# Reading the interface of a minibinder for a scallop angiopoietin-related protein

The target was an angiopoietin-related protein 7-like sequence from the Pectinidae, the scallops, and may represent a single domain. The design was a minibinder of 94 residues. Every structure and every verdict on binding here came from computation, not experiment.

Target: MDGGWTVSVCDMDGGWTIIQQRLAGFTEFDQTWMNYKLGFGKPYEADFWLGNENIWRLTNAAGIQKPYTLRVELTSAEGETRFAEYGYFRIEDEYNGYRLVIGNYSGNAGDAMQTQNGTKFSTGNYDHAMIMNSNCALDRSGGWWFTDCNHANLNGAYKPGSGHNGIFWDTWKEAIDSIKEVRMMIRRGD

Starting binder: MRYLNIFLVIKNQDGTYTVSINLYDDEGDQWTAQIDLRKEDGKLVVVKKLIADASLEASPEDGDLVLRVEKDGKVDEYRVSLEDLNKLIEELFR

Predicted starting complex, target first:
Amino acid sequence: MDGGWTVSVCDMDGGWTIIQQRLAGFTEFDQTWMNYKLGFGKPYEADFWLGNENIWRLTNAAGIQKPYTLRVELTSAEGETRFAEYGYFRIEDEYNGYRLVIGNYSGNAGDAMQTQNGTKFSTGNYDHAMIMNSNCALDRSGGWWFTDCNHANLNGAYKPGSGHNGIFWDTWKEAIDSIKEVRMMIRRGD
Amino acid sequence: MRYLNIFLVIKNQDGTYTVSINLYDDEGDQWTAQIDLRKEDGKLVVVKKLIADASLEASPEDGDLVLRVEKDGKVDEYRVSLEDLNKLIEELFR
Repeated sequence: MDGGWTVSVCDMDGGWTIIQQRLAGFTEFDQTWMNYKLGFGKPYEADFWLGNENIWRLTNAAGIQKPYTLRVELTSAEGETRFAEYGYFRIEDEYNGYRLVIGNYSGNAGDAMQTQNGTKFSTGNYDHAMIMNSNCALDRSGGWWFTDCNHANLNGAYKPGSGHNGIFWDTWKEAIDSIKEVRMMIRRGD
Repeated sequence: MRYLNIFLVIKNQDGTYTVSINLYDDEGDQWTAQIDLRKEDGKLVVVKKLIADASLEASPEDGDLVLRVEKDGKVDEYRVSLEDLNKLIEELFR
């Protein structure tokens, strides 16, 4: 068959699964709810979002006693690296808005997602943010677990060192100092 | 070059499998589908499809999973055999 098909399997036993990657900015992250649900970009080849439905299935497959760990690795426009880890990470199903459940922070980037724990996911066309008369996903150009449009958005516009709608982790870099590289990775407990 | 990429396979608690598929054409466009499969009598059967783009359709045909994309009045076809998917699933979840 011309072109054929390939396999890029990400759910490996004992290993990290990358659920989001920002390396070069060739993938648009200002996407609809349905595209955030299914995933977009080129998994493991370029920038991508794995898909909220996939993230939900993965983080709820192992049962409550073996939670997933989330690791966030960040590289500034100046080349400095930092990380955040959450020893407990999952999201709820689509009926519950892919609600974020995280805890047990460690790392040196600071805990920018603390206030976003327990919030529903929002996109420009499906807003769940807590701010009345505002749409954080439209303002920040990406889908995320917004509260008041602040704290963290790793799905912002790719603009290293620039722009209010950039990639940010407020305990380290604000949106105007947009982060250059991001990897979000999950690993099954134990 | 146009191709089909399987980028995630999940074994669900109810015994079904979710296969996440990207299609890429020669112009750099892409389409995404999630296909739920169940093993019945040693063979995979498609039980659910999740597709956002109306230009993309997926169906089982002659032992294959066939995905068709309509773009600019033309239809492009991508195929992967259900037998090959079954072998992939068996290897992944040994």

The starting design laid its first strand alongside a target strand, with binder L4 and I6 making backbone hydrogen bonds to target G4, T6 and S8. Farther along, binder F7 rested against target P43 and L50, while binder L8 and I10 reached the target helix carrying N54, R57 and L58. The binder's second and third strands added polar links to N54 and R57, and its helix lay against target W5, V7 and V9.

Each trial changed the parent, the best design up to that point, and was compared with it.

## Trial 1: Position 79

Replacing R with Q at position 79, in the binder's seventh strand, left the ranking essentially unchanged. The arginine had only grazed target M1 and W5, and the glutamine grazed G3 and W5. A charge so peripheral probably contributed little, and the parent stayed.

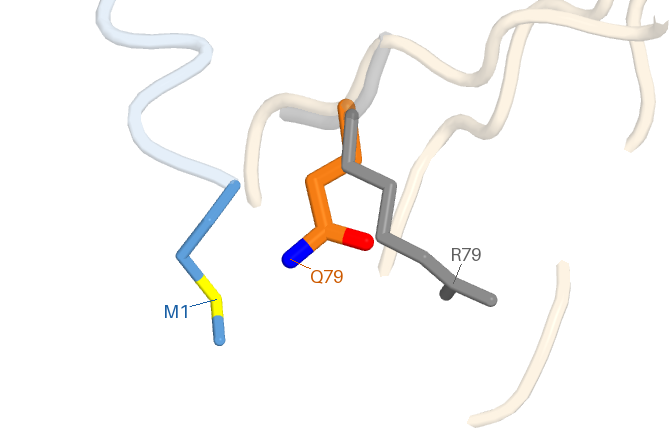
R79Q near target M1, with the old side chain in gray, the new one in orange and the target in blue. Here and below, any dashes link polar atoms that lie close in one sampled model; the text follows the consensus of the predictions, so the two can differ.

## Trial 2: Positions 1 and 10

M to S at position 1, together with I to T at position 10, ranked far worse. Binder M1, at the tip of the chain, had no consistent target contact, whereas I10 had leaned on target N54, R57 and L58. The variant could not be placed reliably on the target. Smaller, more polar threonine may have covered that helix poorly, but the paired replacements could not be judged separately.

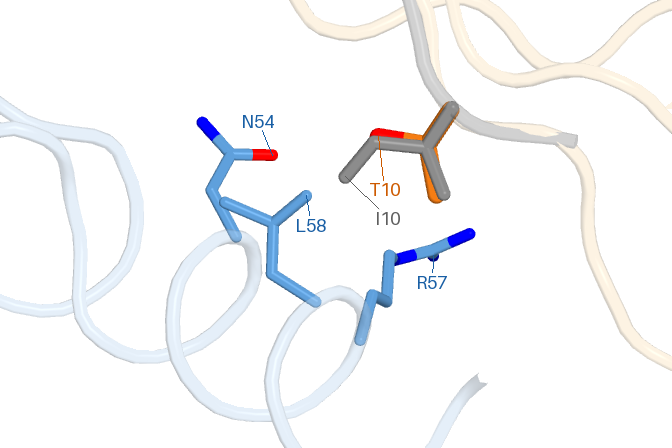
I10T laid onto the parent's pose, beside target N54, R57 and L58.

## Trial 3: Position 34

Q to L at position 34 was predicted to boost binding. In the binder's third strand, the glutamine had touched target L38 and hydrogen-bonded to N54. Leucine gave up that bond, kept L38 and also lay against E53. A nonpolar side chain seemed to suit the greasy L38 and the carbon stem of E53 better than an amide did. This variant became the parent.

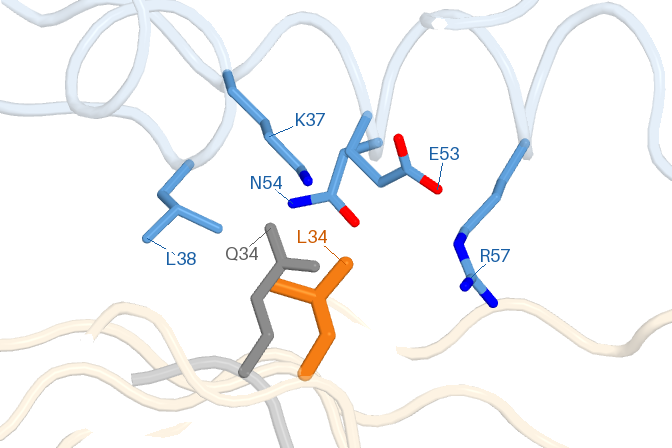
Q34L among target K37, L38, E53, N54 and R57.

## Trial 4: Position 7

With F to L at position 7, the design was expected to be a much weaker binder. The phenylalanine had spanned target P43 and L50, but leucine reached only P43, and binder Y24 lost touch with target K42. Leucine is hydrophobic too, so the likely shortfall was in reach and shape. The parent kept F7.

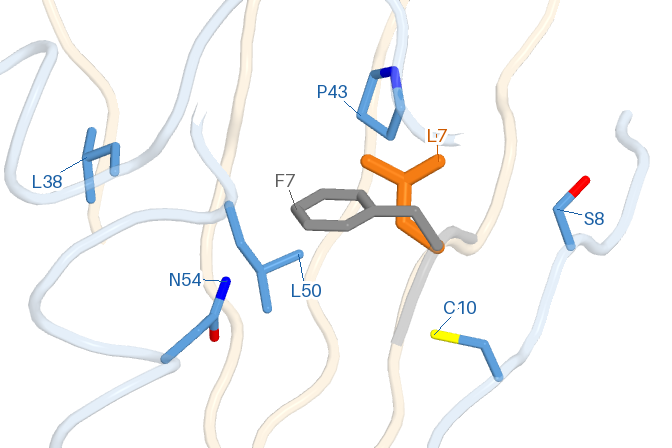
F7L with target S8, C10, L38, P43, L50 and N54.

## Trial 5: Positions 7 and 52

F to W at position 7, combined with A to M at position 52, was far inferior by the score. Tryptophan kept target P43 and L50 and added G39 and F40. In a binder loop, methionine settled against target M34 and L38, which alanine had merely brushed.

Elsewhere, however, binder L8 lost target L50, binder D84 lost target W5, and binder Q30 lost its hydrogen bond to target G41. The extra bulk may have disturbed the surrounding fit, though neither replacement could be singled out.

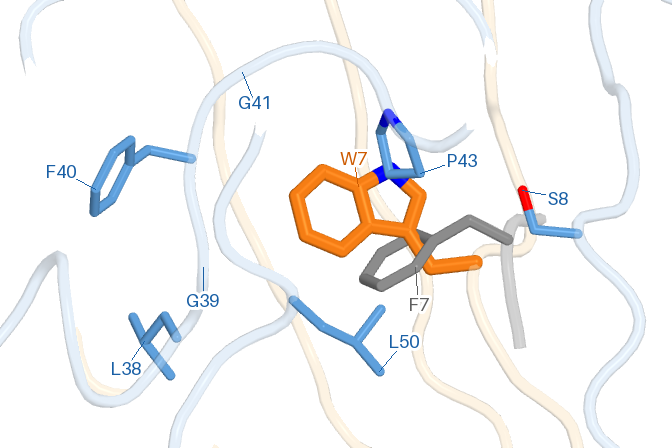
F7W with target S8, L38, G39, F40, G41, P43 and L50.

## Trial 6: Position 20

S to D at position 20 was expected to hurt badly. The serine, in the binder's second strand, had hydrogen-bonded to target N54. Aspartate instead formed a salt bridge with R57, and the binder shifted. Binder L4 lost its backbone bond to target T6, while binder F7 and L8 came away from target P43 and N54, respectively. The new charge pair apparently did not make up for the disturbed seating.

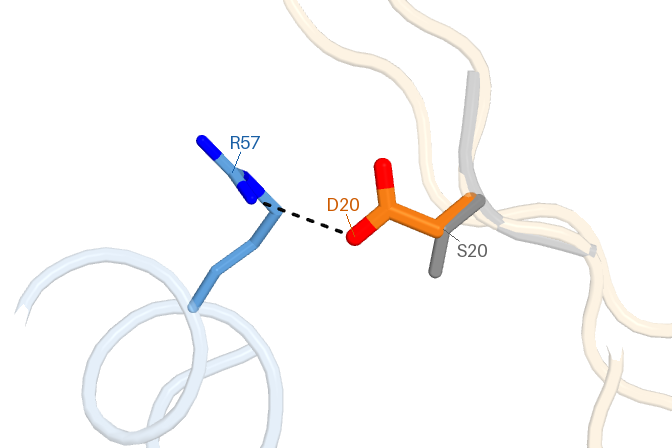
S20D and target R57, with the old binder laid onto the new pose.

## Trial 7: Position 8

L to Y at position 8 ranked far below the parent. The leucine had nestled among target L50, N54 and L58, and with tyrosine no dependable binding arrangement emerged. A long, rigid ring ending in a hydroxyl was plausibly a poor match for this largely nonpolar spot.

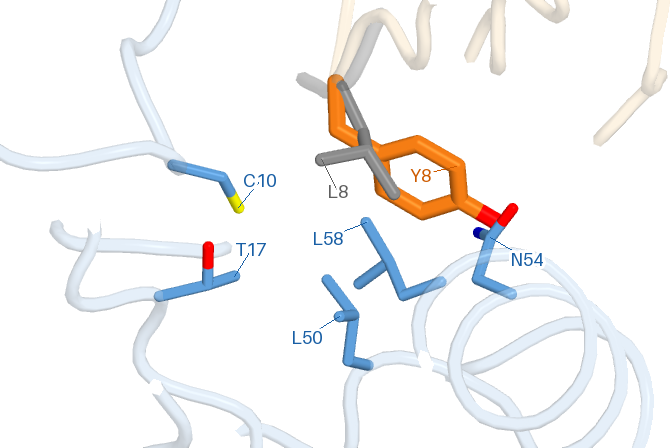
L8Y laid onto the parent's pose, with target C10, T17, L50, N54 and L58.

## Trial 8: Positions 1 and 10

M to R at position 1, plus I to Y at position 10, was predicted to diminish binding sharply. The arginine lost the methionine's faint contact with target M1 and D2. Tyrosine retained isoleucine's contacts with target R57 and L58 and added a hydrogen bond to N54, while binder T18 stopped resting against R57. These contacts did not explain so large a drop, and either replacement could have been responsible.

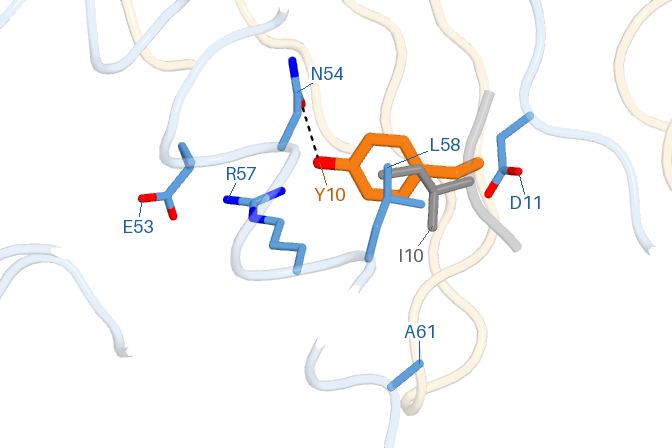
I10Y with target D11, E53, N54, R57, L58 and A61.

## Trial 9: Position 8

The variant with L to A at position 8 was expected to be a far weaker binder. Alanine only skimmed target S8, L50 and N54 and no longer reached L58. Binder F7 found new neighbors, but binder L4 lost its backbone bonds to target G4 and T6. Together with the tyrosine result, this suggested that the site needed filling by a side chain of about leucine's size.

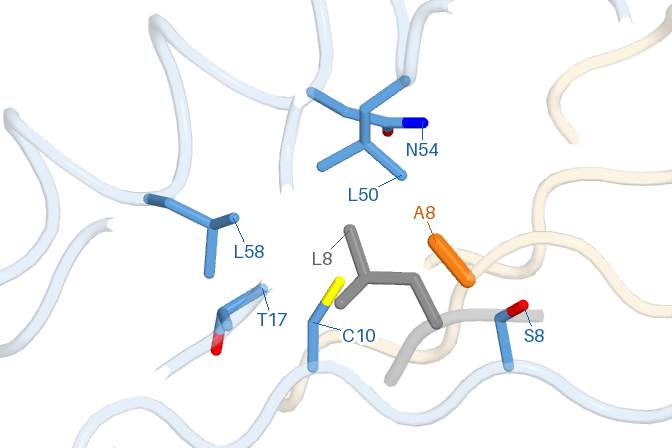
L8A with target S8, C10, T17, L50, N54 and L58.

## Trial 10: Position 1

M to Y at position 1 ranked much worse. The methionine had lightly brushed target M1 and D2, and tyrosine made no lasting contact. Elsewhere, binder Q30 lost its bond to target G41, while binder F7 gained a backbone bond to target S8. The contacts offered no clear explanation. The result did warn against blaming position 10 alone for trials 2 and 8, which had also altered position 1.

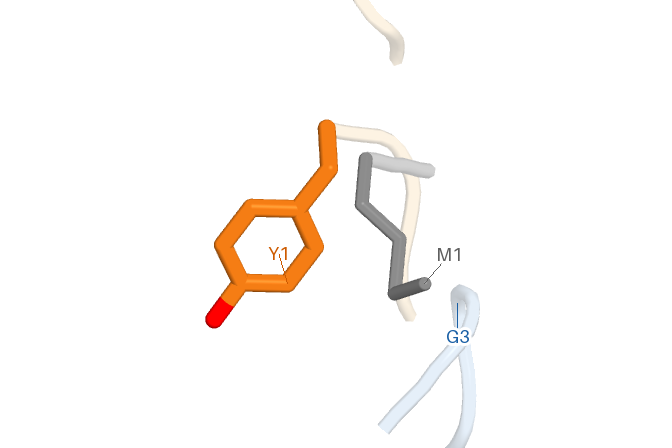
M1Y near target G3, with the old binder laid onto the new pose.

## Trial 11: Positions 8 and 22

L to H at position 8, with N to D at position 22, was greatly inferior by the score. The prediction settled on no trustworthy complex. Histidine put a polar ring where leucine had met target L50, N54 and L58, and aspartate added a charge where asparagine had grazed target G41 and P43. The drop fitted the other results at position 8, although D22 may have contributed.

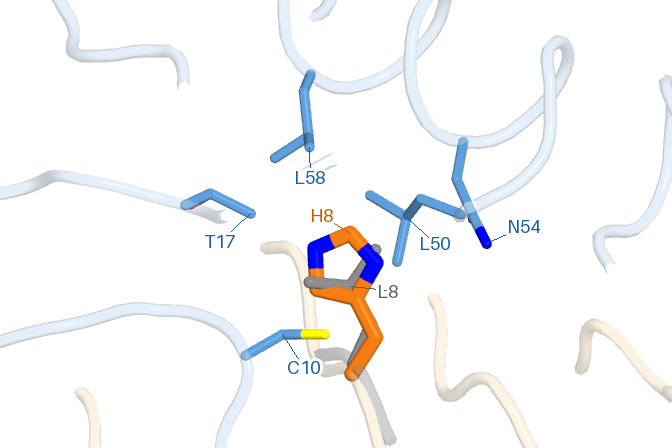
L8H laid onto the parent's pose, with target C10, T17, L50, N54 and L58.

## Trial 12: Position 6

I to T at position 6 was expected to hurt severely. The isoleucine had lain against target W5 while its backbone paired with T6 and S8. With threonine, the binder's placement became uncertain. Both residues are branched and comfortable in strands, so the loss of nonpolar surface beside W5 was a likelier cause than strand preference.

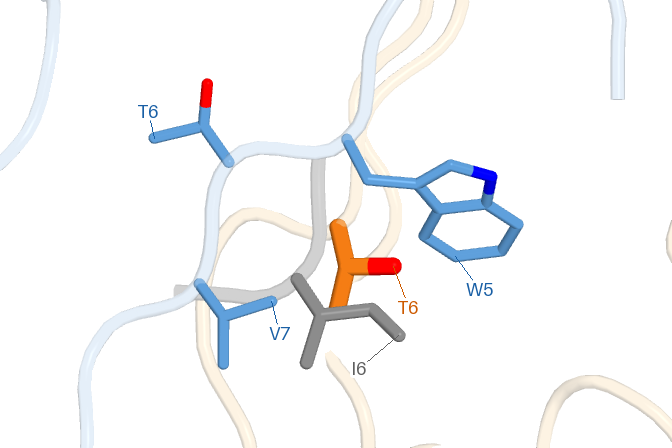
I6T with target W5, T6 and V7.

## Trial 13: Position 5

N to H at position 5 was expected to help. The asparagine had hydrogen-bonded to target T6 and S8. Histidine kept the S8 bond and lay against T6 and V7, while binder I6 and L92 gained contact with target V7 and V9, respectively. A ring able to both cover surface and hydrogen-bond seemed well suited to this partly polar strand. H5 joined L34 in the new parent.

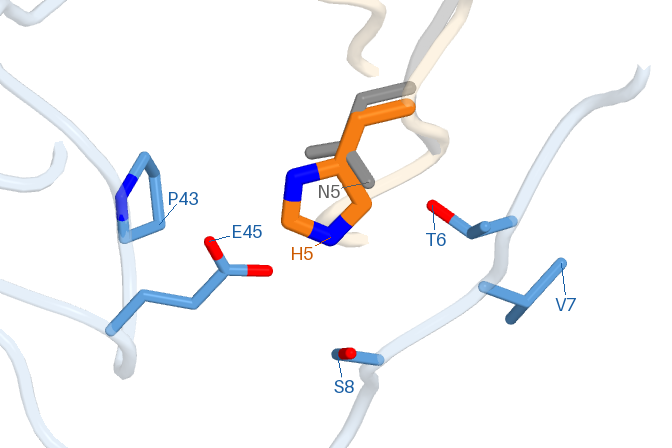
N5H with target T6, V7, S8, P43 and E45.

## Trial 14: Positions 30 and 34

Q to Y at position 30, together with L to M at position 34, was superior by the score. Tyrosine preserved glutamine's hydrogen bond to the backbone of target G41 and also rested on that residue, since glycine leaves room for a ring to approach. Methionine kept leucine's contacts with target L38 and E53, though not N54.

Binder N22 also gained a bond to target G41, and binder L50 gained contact with target L38. A snugger fit in this region may explain the gain, but the credit could not be divided. Both replacements were carried forward.

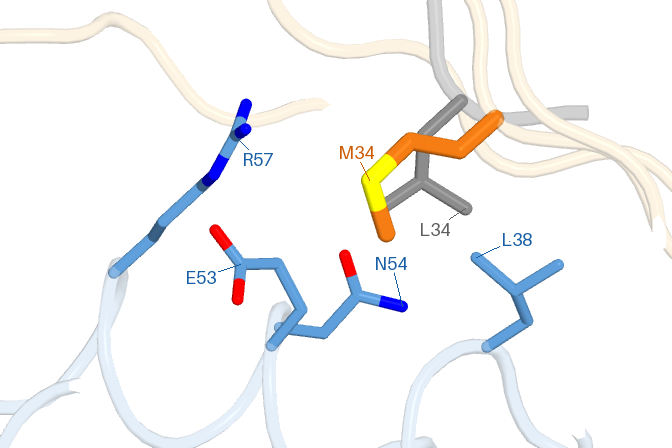
L34M with target L38, E53, N54 and R57.

## Trial 15: Positions 3 and 7

Y to I at position 3, alongside F to W at position 7, was predicted to diminish binding greatly. Binder Y3 had covered target G4, whereas isoleucine only skimmed G4 and T6. Tryptophan kept target P43 and L50 and added a hydrogen bond to Y44 involving the backbone. Both variants with W7 had now fared poorly, but each carried another replacement, so tryptophan remained only a suspect.

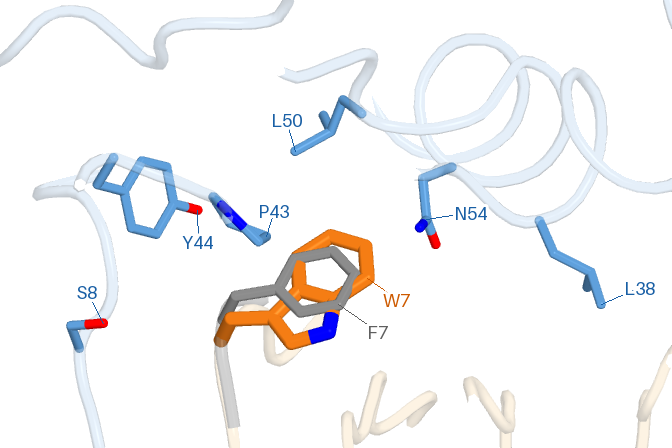
F7W with target S8, L38, P43, Y44, L50 and N54.

## What this target wants

The best design came from trial 14. It differed from the start by N to H at position 5, Q to Y at position 30 and Q to M at position 34. It ranked far better than the starting design, and its interface was predicted with confidence.

Final binder: MRYLHIFLVIKNQDGTYTVSINLYDDEGDYWTAMIDLRKEDGKLVVVKKLIADASLEASPEDGDLVLRVEKDGKVDEYRVSLEDLNKLIEELFR

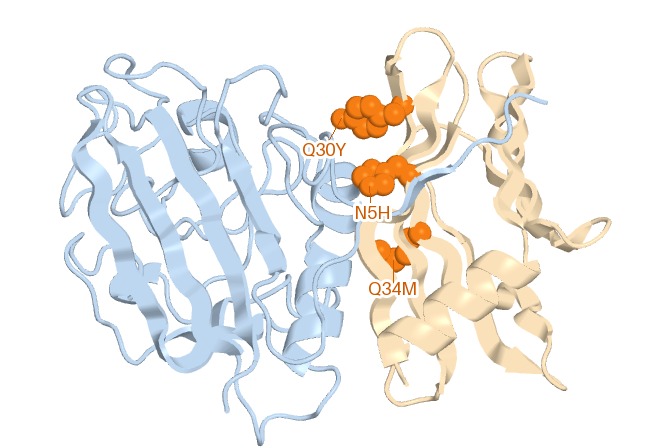
The final complex, with the target in pale blue, the binder in pale orange and the side chains changed from the start as orange spheres.

The predictions favored a first strand paired with the target's backbone and carrying well-fitted hydrophobic side chains: binder I6 against target W5, binder F7 across target P43 and L50, and binder L8 among target L50, N54 and L58. Binder I10 covered the same target helix, though it was never changed alone.

Around that core, they favored histidine at position 5, a nonpolar side chain at position 34 facing target L38, and a small neutral serine at position 20 bonding to target N54. Tyrosine at position 30 was favored in combination with methionine at 34. Binder T18 and D36 supplied untested polar links to target R57.

They disfavored polarity at position 6, a shorter side chain at 7, a much smaller or larger one at 8, an acid at 20 and, for unclear reasons, replacing binder M1. Added bulk and new bonds were not enough in themselves, and were best avoided where they unsettled the strand pairing or the hydrophobic contacts beside it.